A tryptophan on a short helix, with a second tryptophan beside it, marked one edge of the binding site on the target, a DUF3558 domain-containing protein from Streptomyces. The rest of the site ran across strands and loops rich in aromatic and charged side chains. All structures and outcomes described here were computed predictions, and none was tested in the laboratory.

Target sequence: MRRHAVIMTSLALSLALTTLATGCSREKEKTSPEIPNQFCWSALEKKTVQPLMPAGNKISQDIKSFYFTDHISRTRCKLYVDGRYAFGAHAKFPRFEEDVDWSWWEKYKPDPVLAGKKAIVWDTGAASYLPCKPLPGAGPSTATRMELEIFVAGSGNRNDRKALSHLIKQFTAFAEKHLTCA

Starting minibinder, 91 residues: NEEIIKFLKRAAEHYPQNADPLVEFLRKNPDLLKKVLKETKDEKAKKFIEKLIKKIEKGSKDKEIIRAFREVDDDIAEEILRKMLEIAEKA

Structure prediction before any mutation:
């Protein structure tokens, strides 16, 4: 047994070590880790988010419930790759503003997207809003809209705008279904 | 001075979602983070502030600083904004 384990480990170790070393040393820096099948309230398609994730080995999620009250006006979901921010989806009832102010994104030359009342996309993010005066207990009583934002830590590749447009449409549709508005 | 206070009040309303405008503000107001560091007791918040100061002093790209803001605990980011506003209001 011990001598066969050594000799078979030498010959089978060449094949098994090559297989294990190939598996263990698989290009972790070349691919992104697989997103869980259920993430970010199941609001977004995994196949659309997965290509936006940076290369790495381990994904983790930091998420708050998609749940609002008179005192809970925002939520978010963050995905990390190897402890670094990679992706975020944010939802907020602004308390005091009547109009959306996206002037901060103008330097990125955003494109319009058909989602909610208004939406935009740029190389590393997307934003939308939809009218919503939440019913009592379903959000702040002063709110008149829900603002949605998606951010990625990617390189700012213009090709990402198609995926981000898809995601802000999905997130907006999810919010429309799950908010309780007047 | 009043413009700084107005900016910080608006940033606190939208943070953490709007980290982009904070980067330009912090580059224009380099001593503010150092003042916030002196007034911060929480060790995780202190480490984050030191990280931001180093990135700014090294001339890190905007996207690196924005990413740092988005990956930190929201409570830490909100505390930093609140302290910046407090310091600005005293000046």
């Amino acid at each position: 047994m011990r001598r066969h384990a050594v000799i078979m480990t030498s010959l089978a170790l060449s094949l098994a070590l090559t297989t294990l070393a190939t598996g263990c040393s698989r290009e972790k820096e070349k691919t992104s880790p697989e997103i869980p099948n259920q993430f970010c309230w199941s609001a977004l398609e995994k196949k659309t988010v997965q290509p936006l994730m940076p290369a790495g080995n381990k994904i983790s999620q930091d998420i708050k419930s998609f749940y609002f009250t008179d005192h809970i006006s925002r939520t978010r979901c963050k995905l990390y790759v190897d402890g670094r921010y990679a992706f975020g989806a944010h939802a907020k009832f602004p308390r005091f503003e009547e109009d959306v102010d996206w002037s901060w994104w103008e330097k990125y030359k955003p494109d319009p997207v058909l989602a909610g009342k208004k939406a935009i996309v740029w190389d590393t993010g997307a934003a939308s809003y939809l009218p919503c005066k939440p019913l009592p207990g379903a959000g702040p009583s002063t709110a008149t809209r829900m603002e949605l934002e998606i951010f990625v830590a990617g390189s700012g590749n213009r090709n990402d705008r198609k995926a981000l447009s898809h995601l802000i449409k999905q997130f907006t549709a999810f919010a429309e279904k799950h908010l309780t508005c007047a | 001075n009043e413009e700084i206070i107005k900016f910080l009040k608006r940033a606190a309303e939208h943070y953490p979602q709007n980290a982009d405008p904070l980067v330009e503000f912090l580059r224009k107001n380099p001593d503010l983070l150092k003042k916030v560091l002196k007034e911060t007791k929480d060790e995780k918040a202190k480490k984050f502030i030191e990280k931001l100061i180093k990135k700014i002093e090294k001339g890190s790209k905007d996207k690196e600083i924005i990413r740092a803001f988005r990956e930190v605990d929201d409570d830490i980011a909100e505390e930093i904004l609140r302290k910046m506003l407090e310091i600005a209001e005293k000046a």

In each round, a script applied several edits together to the parent sequence, meaning the best design up to that point.

## Round 1

E13G+I66V+E71K came out far behind in the prediction. In the parent sequence, E13 in helix 1 hydrogen-bonded to the backbone of target R95. In helix 5, I66 only grazed target Y108, whereas E71 formed a salt bridge with target R84 and a hydrogen bond to the Y85 backbone. The variant could not be placed reliably. Glycine lacks a bonding side chain and lysine would face a like charge, so either edit may have been costly.

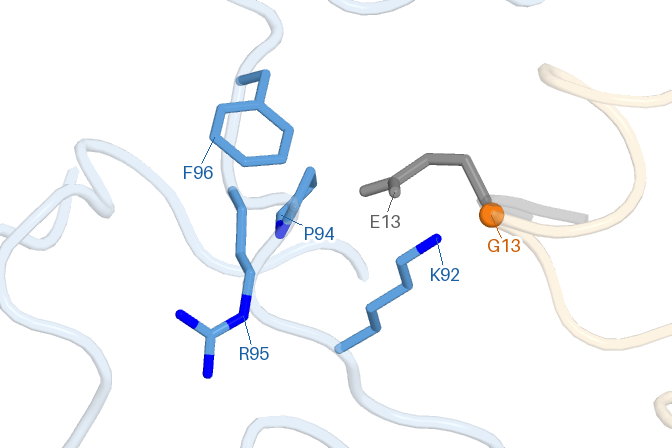
E13G laid onto the parent pose near target K92, P94, R95 and F96, with the old side chain in gray, the new residue in orange and target residues in blue. In every panel, a dashed line is a polar contact in that particular model; the text follows the consensus of the predictions, so the two can differ.

## Round 2

The prediction put Q17K+P21W+D74Y far behind. Binder Q17, in a loop, had rested against target H90 and E149, P21 against W104, and D74 had paired with target R76 and K78. No dependable binding mode emerged. Removing an acid from a basic patch and inserting a bulky ring in helix 2 were both plausible causes.

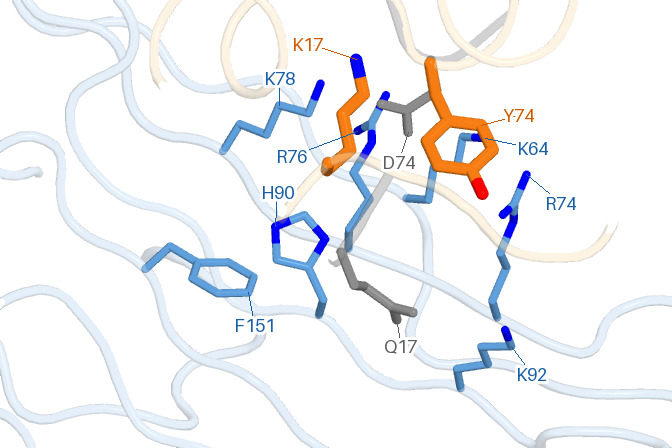
Q17K and D74Y laid onto the parent pose, with target R74, R76, K78, H90 and F151.

## Round 3

R10Y+Q17I+R70Q also fell far behind. Binder R10 had formed salt bridges with target E97 and D101; tyrosine gave these up, although it still lay against D101 and W104 and hydrogen-bonded to W105. I17 left target H90 and E149 for W105, and Q70 lost the arginine's contact with target F151. The binder shifted on the site, and its new contacts apparently did not compensate.

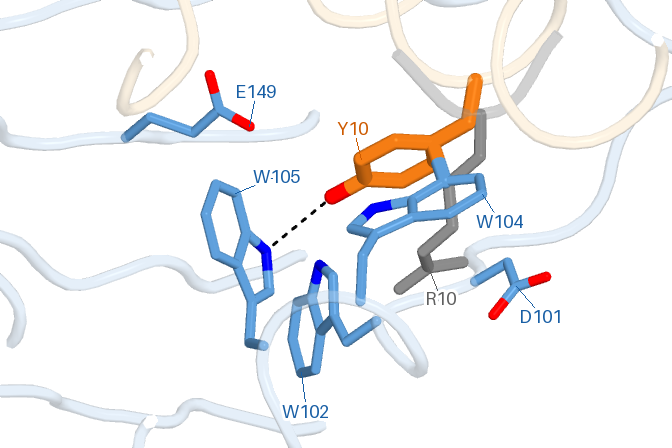
R10Y with target D101, W104 and W105, the parent binder laid onto the new pose.

## Round 4

With Q17N+N18G+R70F, the design came out behind. N17 added hydrogen bonds to target H90 and E149, and F70 preserved packing against Y85 and F151. G18, however, surrendered most of the asparagine's contact with target W104 and W105. That loss, or a more flexible loop, may have outweighed the gains.

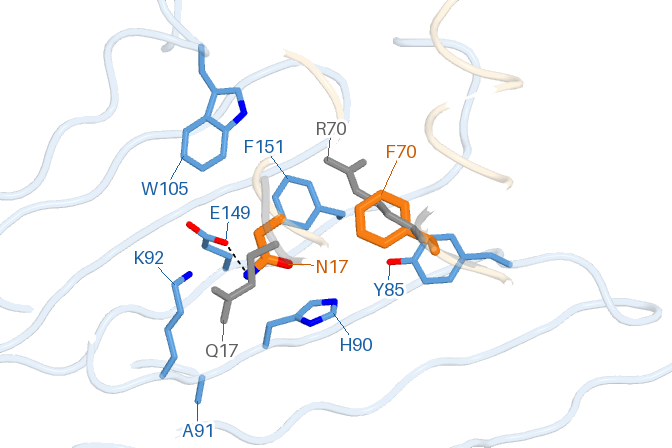
Q17N and R70F with target Y85, H90, E149 and F151.

## Round 5

R10L+N18F+E64K finished far behind the parent sequence. Binder R10 had engaged target E97 and D101, N18 the tryptophan pair, and E64 had just reached R84. The variant's position was too uncertain to interpret, but leucine cannot form salt bridges, and K64 would bring positive charge toward a target arginine.

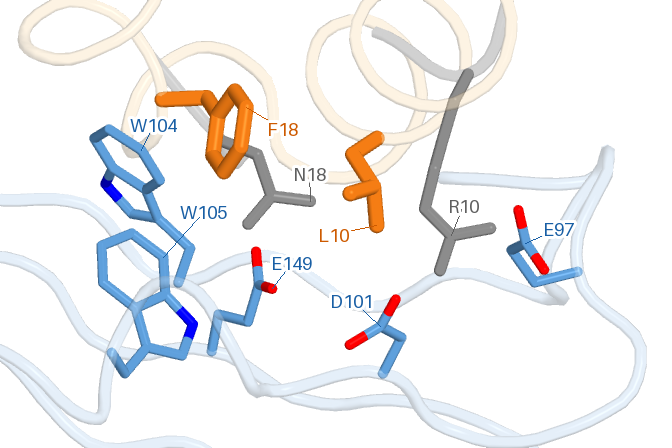
R10L and N18F with target E97, D101, W104 and W105.

## Round 6

P21T+I66F+R70W left the design far behind in the prediction. The edits altered binder residues that had met target W104, the edge of Y108, and Y85 and F151, respectively. No reliable complex was obtained. Two larger rings a turn apart in helix 5 might have crowded each other, though there were no contacts to confirm this.

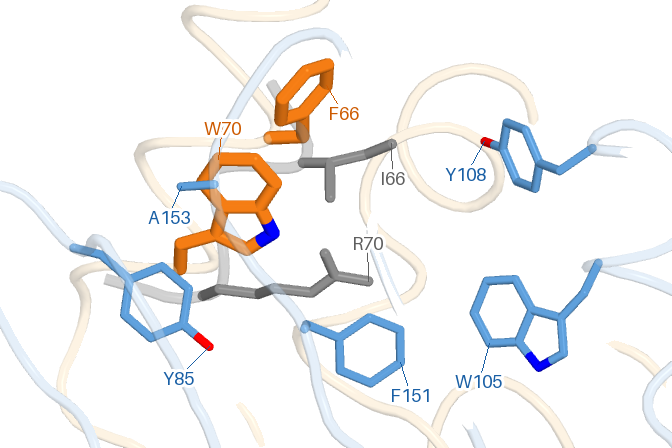
R70W and I66F with target Y85, Y108, F151 and A153.

## Round 7

Q17N+R67Q+R70W came out behind. W70 extended the arginine's packing to target A153, and N17 hydrogen-bonded to target E149. Q67 removed a positive charge near target R84 but lost contact with Y85 and A153. Elsewhere, binder D20 stopped packing against target Y108, and E71 lost its backbone bond to Y80. These scattered losses may have exceeded the gains, and the starting design remained the parent sequence.

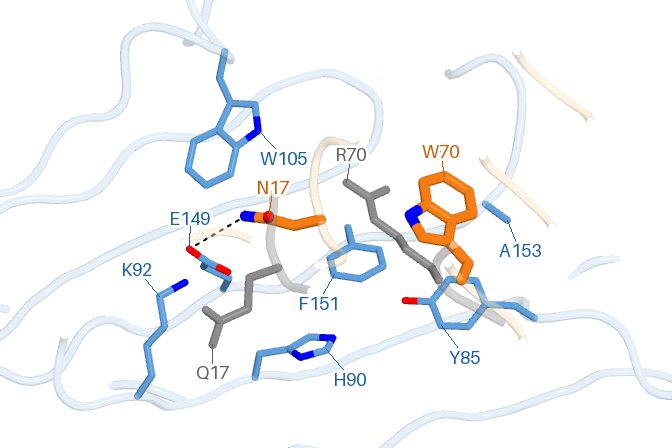
R70W and Q17N with target Y85, W105, E149, F151 and A153.

## Round 8

R10H+I65V+R82L came out ahead in the prediction, and all three edits were carried forward. H10 traded the arginine's salt bridges for a hydrogen bond to target E97 while staying against D101 and W104, which suggested that those bridges were dispensable. In helix 6, L82 reached target F96, where R82 had made no lasting contact; leucine is well suited to covering an aromatic ring. Position 65 stayed off the interface. Binder F7 also gained contact with target W104 as H14 lost it, so no single edit could be credited.

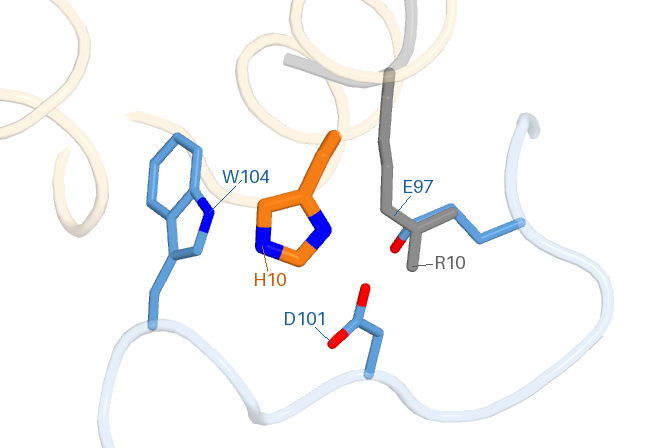
R10H with target E97, D101 and W104.

## Round 9

Against the new parent sequence, Y15K+A45V+E78K landed far behind. Binder E78 had bridged target R74 and R95, Y15 had brushed R74, H90 and K92, and A45 had no stable contact. The variant found no trustworthy placement. Repulsion between the added lysines and this basic surface was the likeliest explanation.

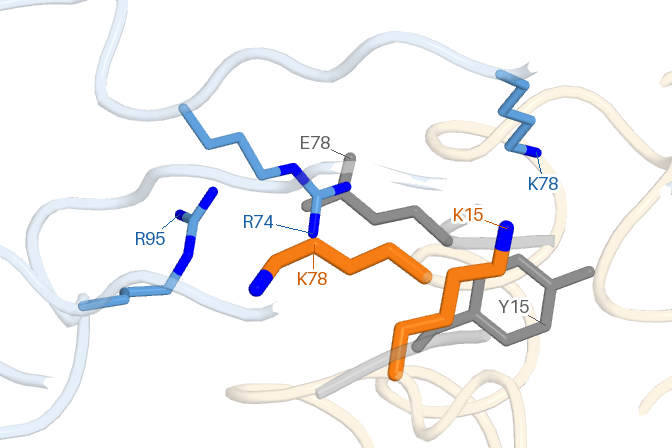
E78K and Y15K with target R74, K78 and R95.

## Round 10

P16G+K51E+R67Q moved ahead and became the parent sequence. Binder R67 had sat close to target R84, like charge against like charge, whereas neutral Q67 hydrogen-bonded to the Y85 backbone. G16 gave up the proline's contact with target H90, and position 51 stayed clear of the target. Binder Y15 gained a hydrogen bond to target R74, and D20 a salt bridge to K107. Relief of repulsion may have helped, although it had not sufficed in round 7, where Q67 lacked the backbone bond.

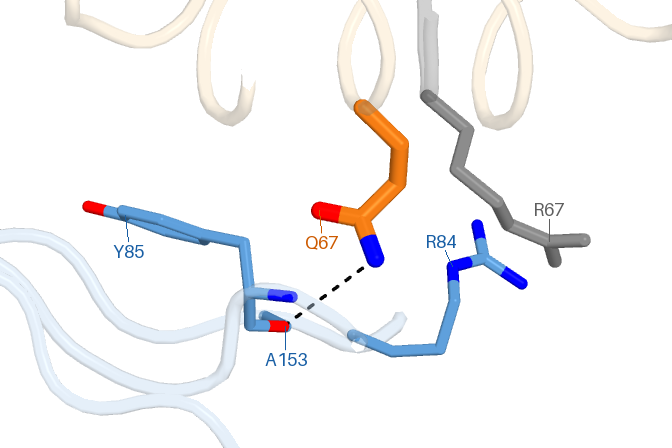
R67Q with target R84, Y85 and A153.

## Round 11

The prediction placed K6E+Q67H+E78D behind. H67 lost the bond to the target Y85 backbone and only skimmed R84, while neighboring binder E71 lost packing against Y80 and R84. D78 retained the salt bridges to target R74 and R95, but binder D75 lost its own to R74. Position 6 had no lasting contact before or after, so the cost probably lay in helices 5 and 6.

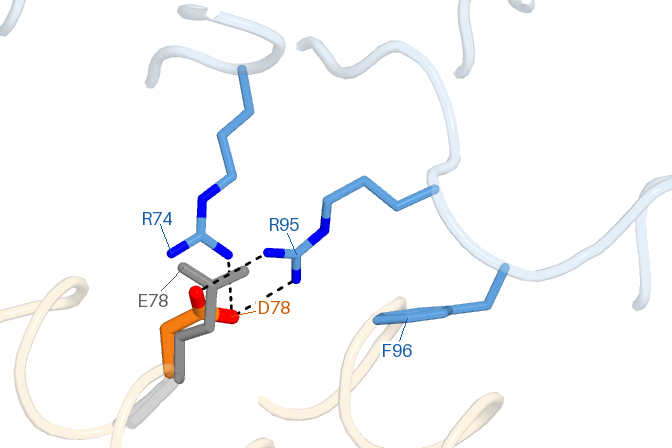
E78D with target R74, R95 and F96.

## Round 12

H10A+E13Y+D20E trailed the parent sequence. Binder E13 had hydrogen-bonded to the backbone of target R95, F96 and E97, a role that suits a carboxylate; tyrosine merely lay against R95 and F96. A10 kept only the contact with target W104, and E20 lost the bonds to K107 and Y108. The binder shifted, plausibly because several polar anchors disappeared together.

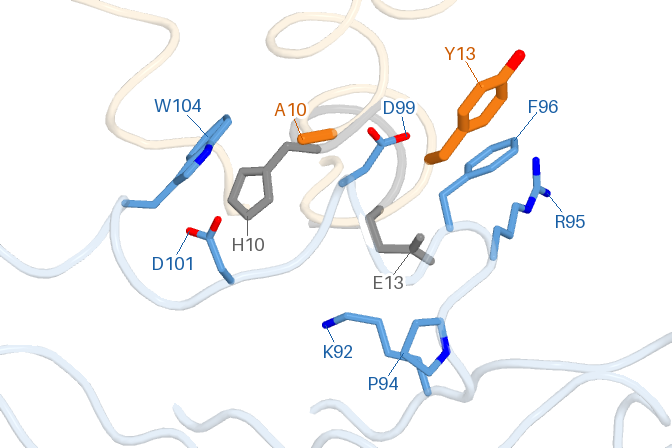
E13Y and H10A with target P94, R95, F96, D101 and W104.

## Round 13

Q17S+N18Q+R70W came out ahead and was adopted as the parent sequence. S17 stayed against target F151 and added a hydrogen bond to E149, while Q18 moved from target Y108 to W105. W70 kept the backbone bond to target K78 and covered Y85, F151 and now A153, a largely nonpolar patch suited to a broad ring. Binder K6 also engaged target D101 and W104. R70W had appeared in the losing variants of rounds 6 and 7, so any benefit seemed to depend on the surrounding sequence.

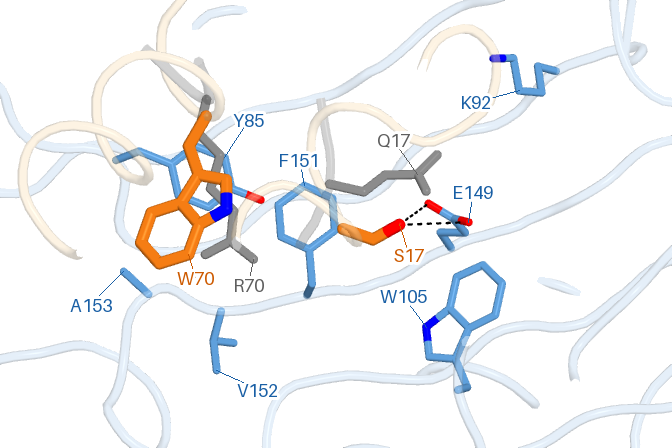
R70W and Q17S with target Y85, E149, F151 and A153.

## Round 14

E13N+E43P+V72T dropped far behind in the prediction. N13 retained bonds to the backbone of target R95 and F96, but lost the one to E97 and the salt bridge with K92. Binder K6 also let go of target D101 and W104. T72 preserved the backbone bond to target K78. P43 made no stable contact, yet proline could have disturbed helix 4, so the setback could not be assigned to position 13 alone.

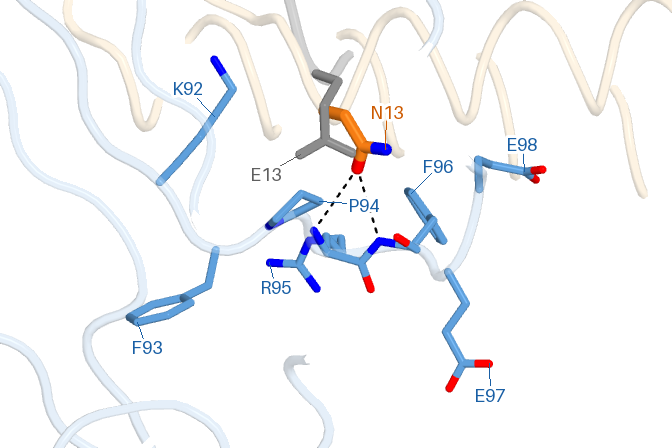
E13N with target K92, P94, R95, F96 and E97.

## Round 15

K6T+S17N+E78D came out behind. T6 no longer reached target D101 or W104, and binder H10 lost its hydrogen bond to W104. N17 bonded to target H90 and E149 but left F151. D78 held its salt bridges while losing contact with target F96. The shorter side chains at positions 6 and 78 may have lacked the length to pair with a charge and also cover a nearby ring.

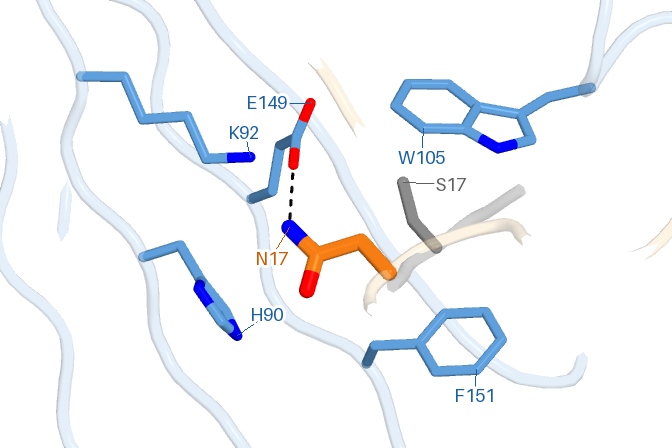
S17N with target H90, E149 and F151.

## The resulting design

The best design was that of round 13, carrying R10H+P16G+Q17S+N18Q+K51E+I65V+R67Q+R70W+R82L. It came out far ahead of the starting design, with a confidently predicted interface.

Final sequence: NEEIIKFLKHAAEHYGSQADPLVEFLRKNPDLLKKVLKETKDEKAKKFIEELIKKIEKGSKDKEVIQAFWEVDDDIAEEILLKMLEIAEKA

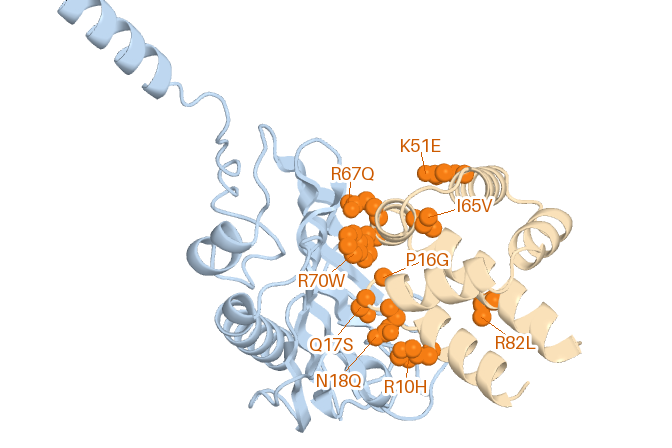
The whole final complex, with the target in pale blue, the binder in pale orange and side chains that differ from the start as orange spheres.

Because edits always came in groups, the preferences of individual positions remained inferences. Around target W104 and W105 and the nearby acids E97 and D101, the predictions favored binder residues that combined packing with polar bonds, namely K6, H10 and H14, supported by F7 and Q18. They favored glutamate at binder position 13 to hold target K92 and the backbone from R95 to E97, and a small polar residue, serine, at 17 facing E149.

In binder helix 5, the preferred arrangement was neutral Q67 and acidic E64 and E71 beside target R84, with W70 over Y85, F151 and A153, and the backbone at positions 70 and 72 bonded to K78. In helix 6, it was acids at 74, 75 and 78 facing the patch formed by target R74 and R95, and leucine at 82 against F96.

The predictions disfavored variants that put lysine at binder positions 15, 64, 71 or 78, near the target's basic residues, as well as those that replaced E13, shortened E78, or placed asparagine at 17 or tyrosine, leucine or alanine at 10. Overall, they favored a binder that met the target's arginines with acids, covered its aromatic rings and kept hydrogen bonds to its exposed backbone.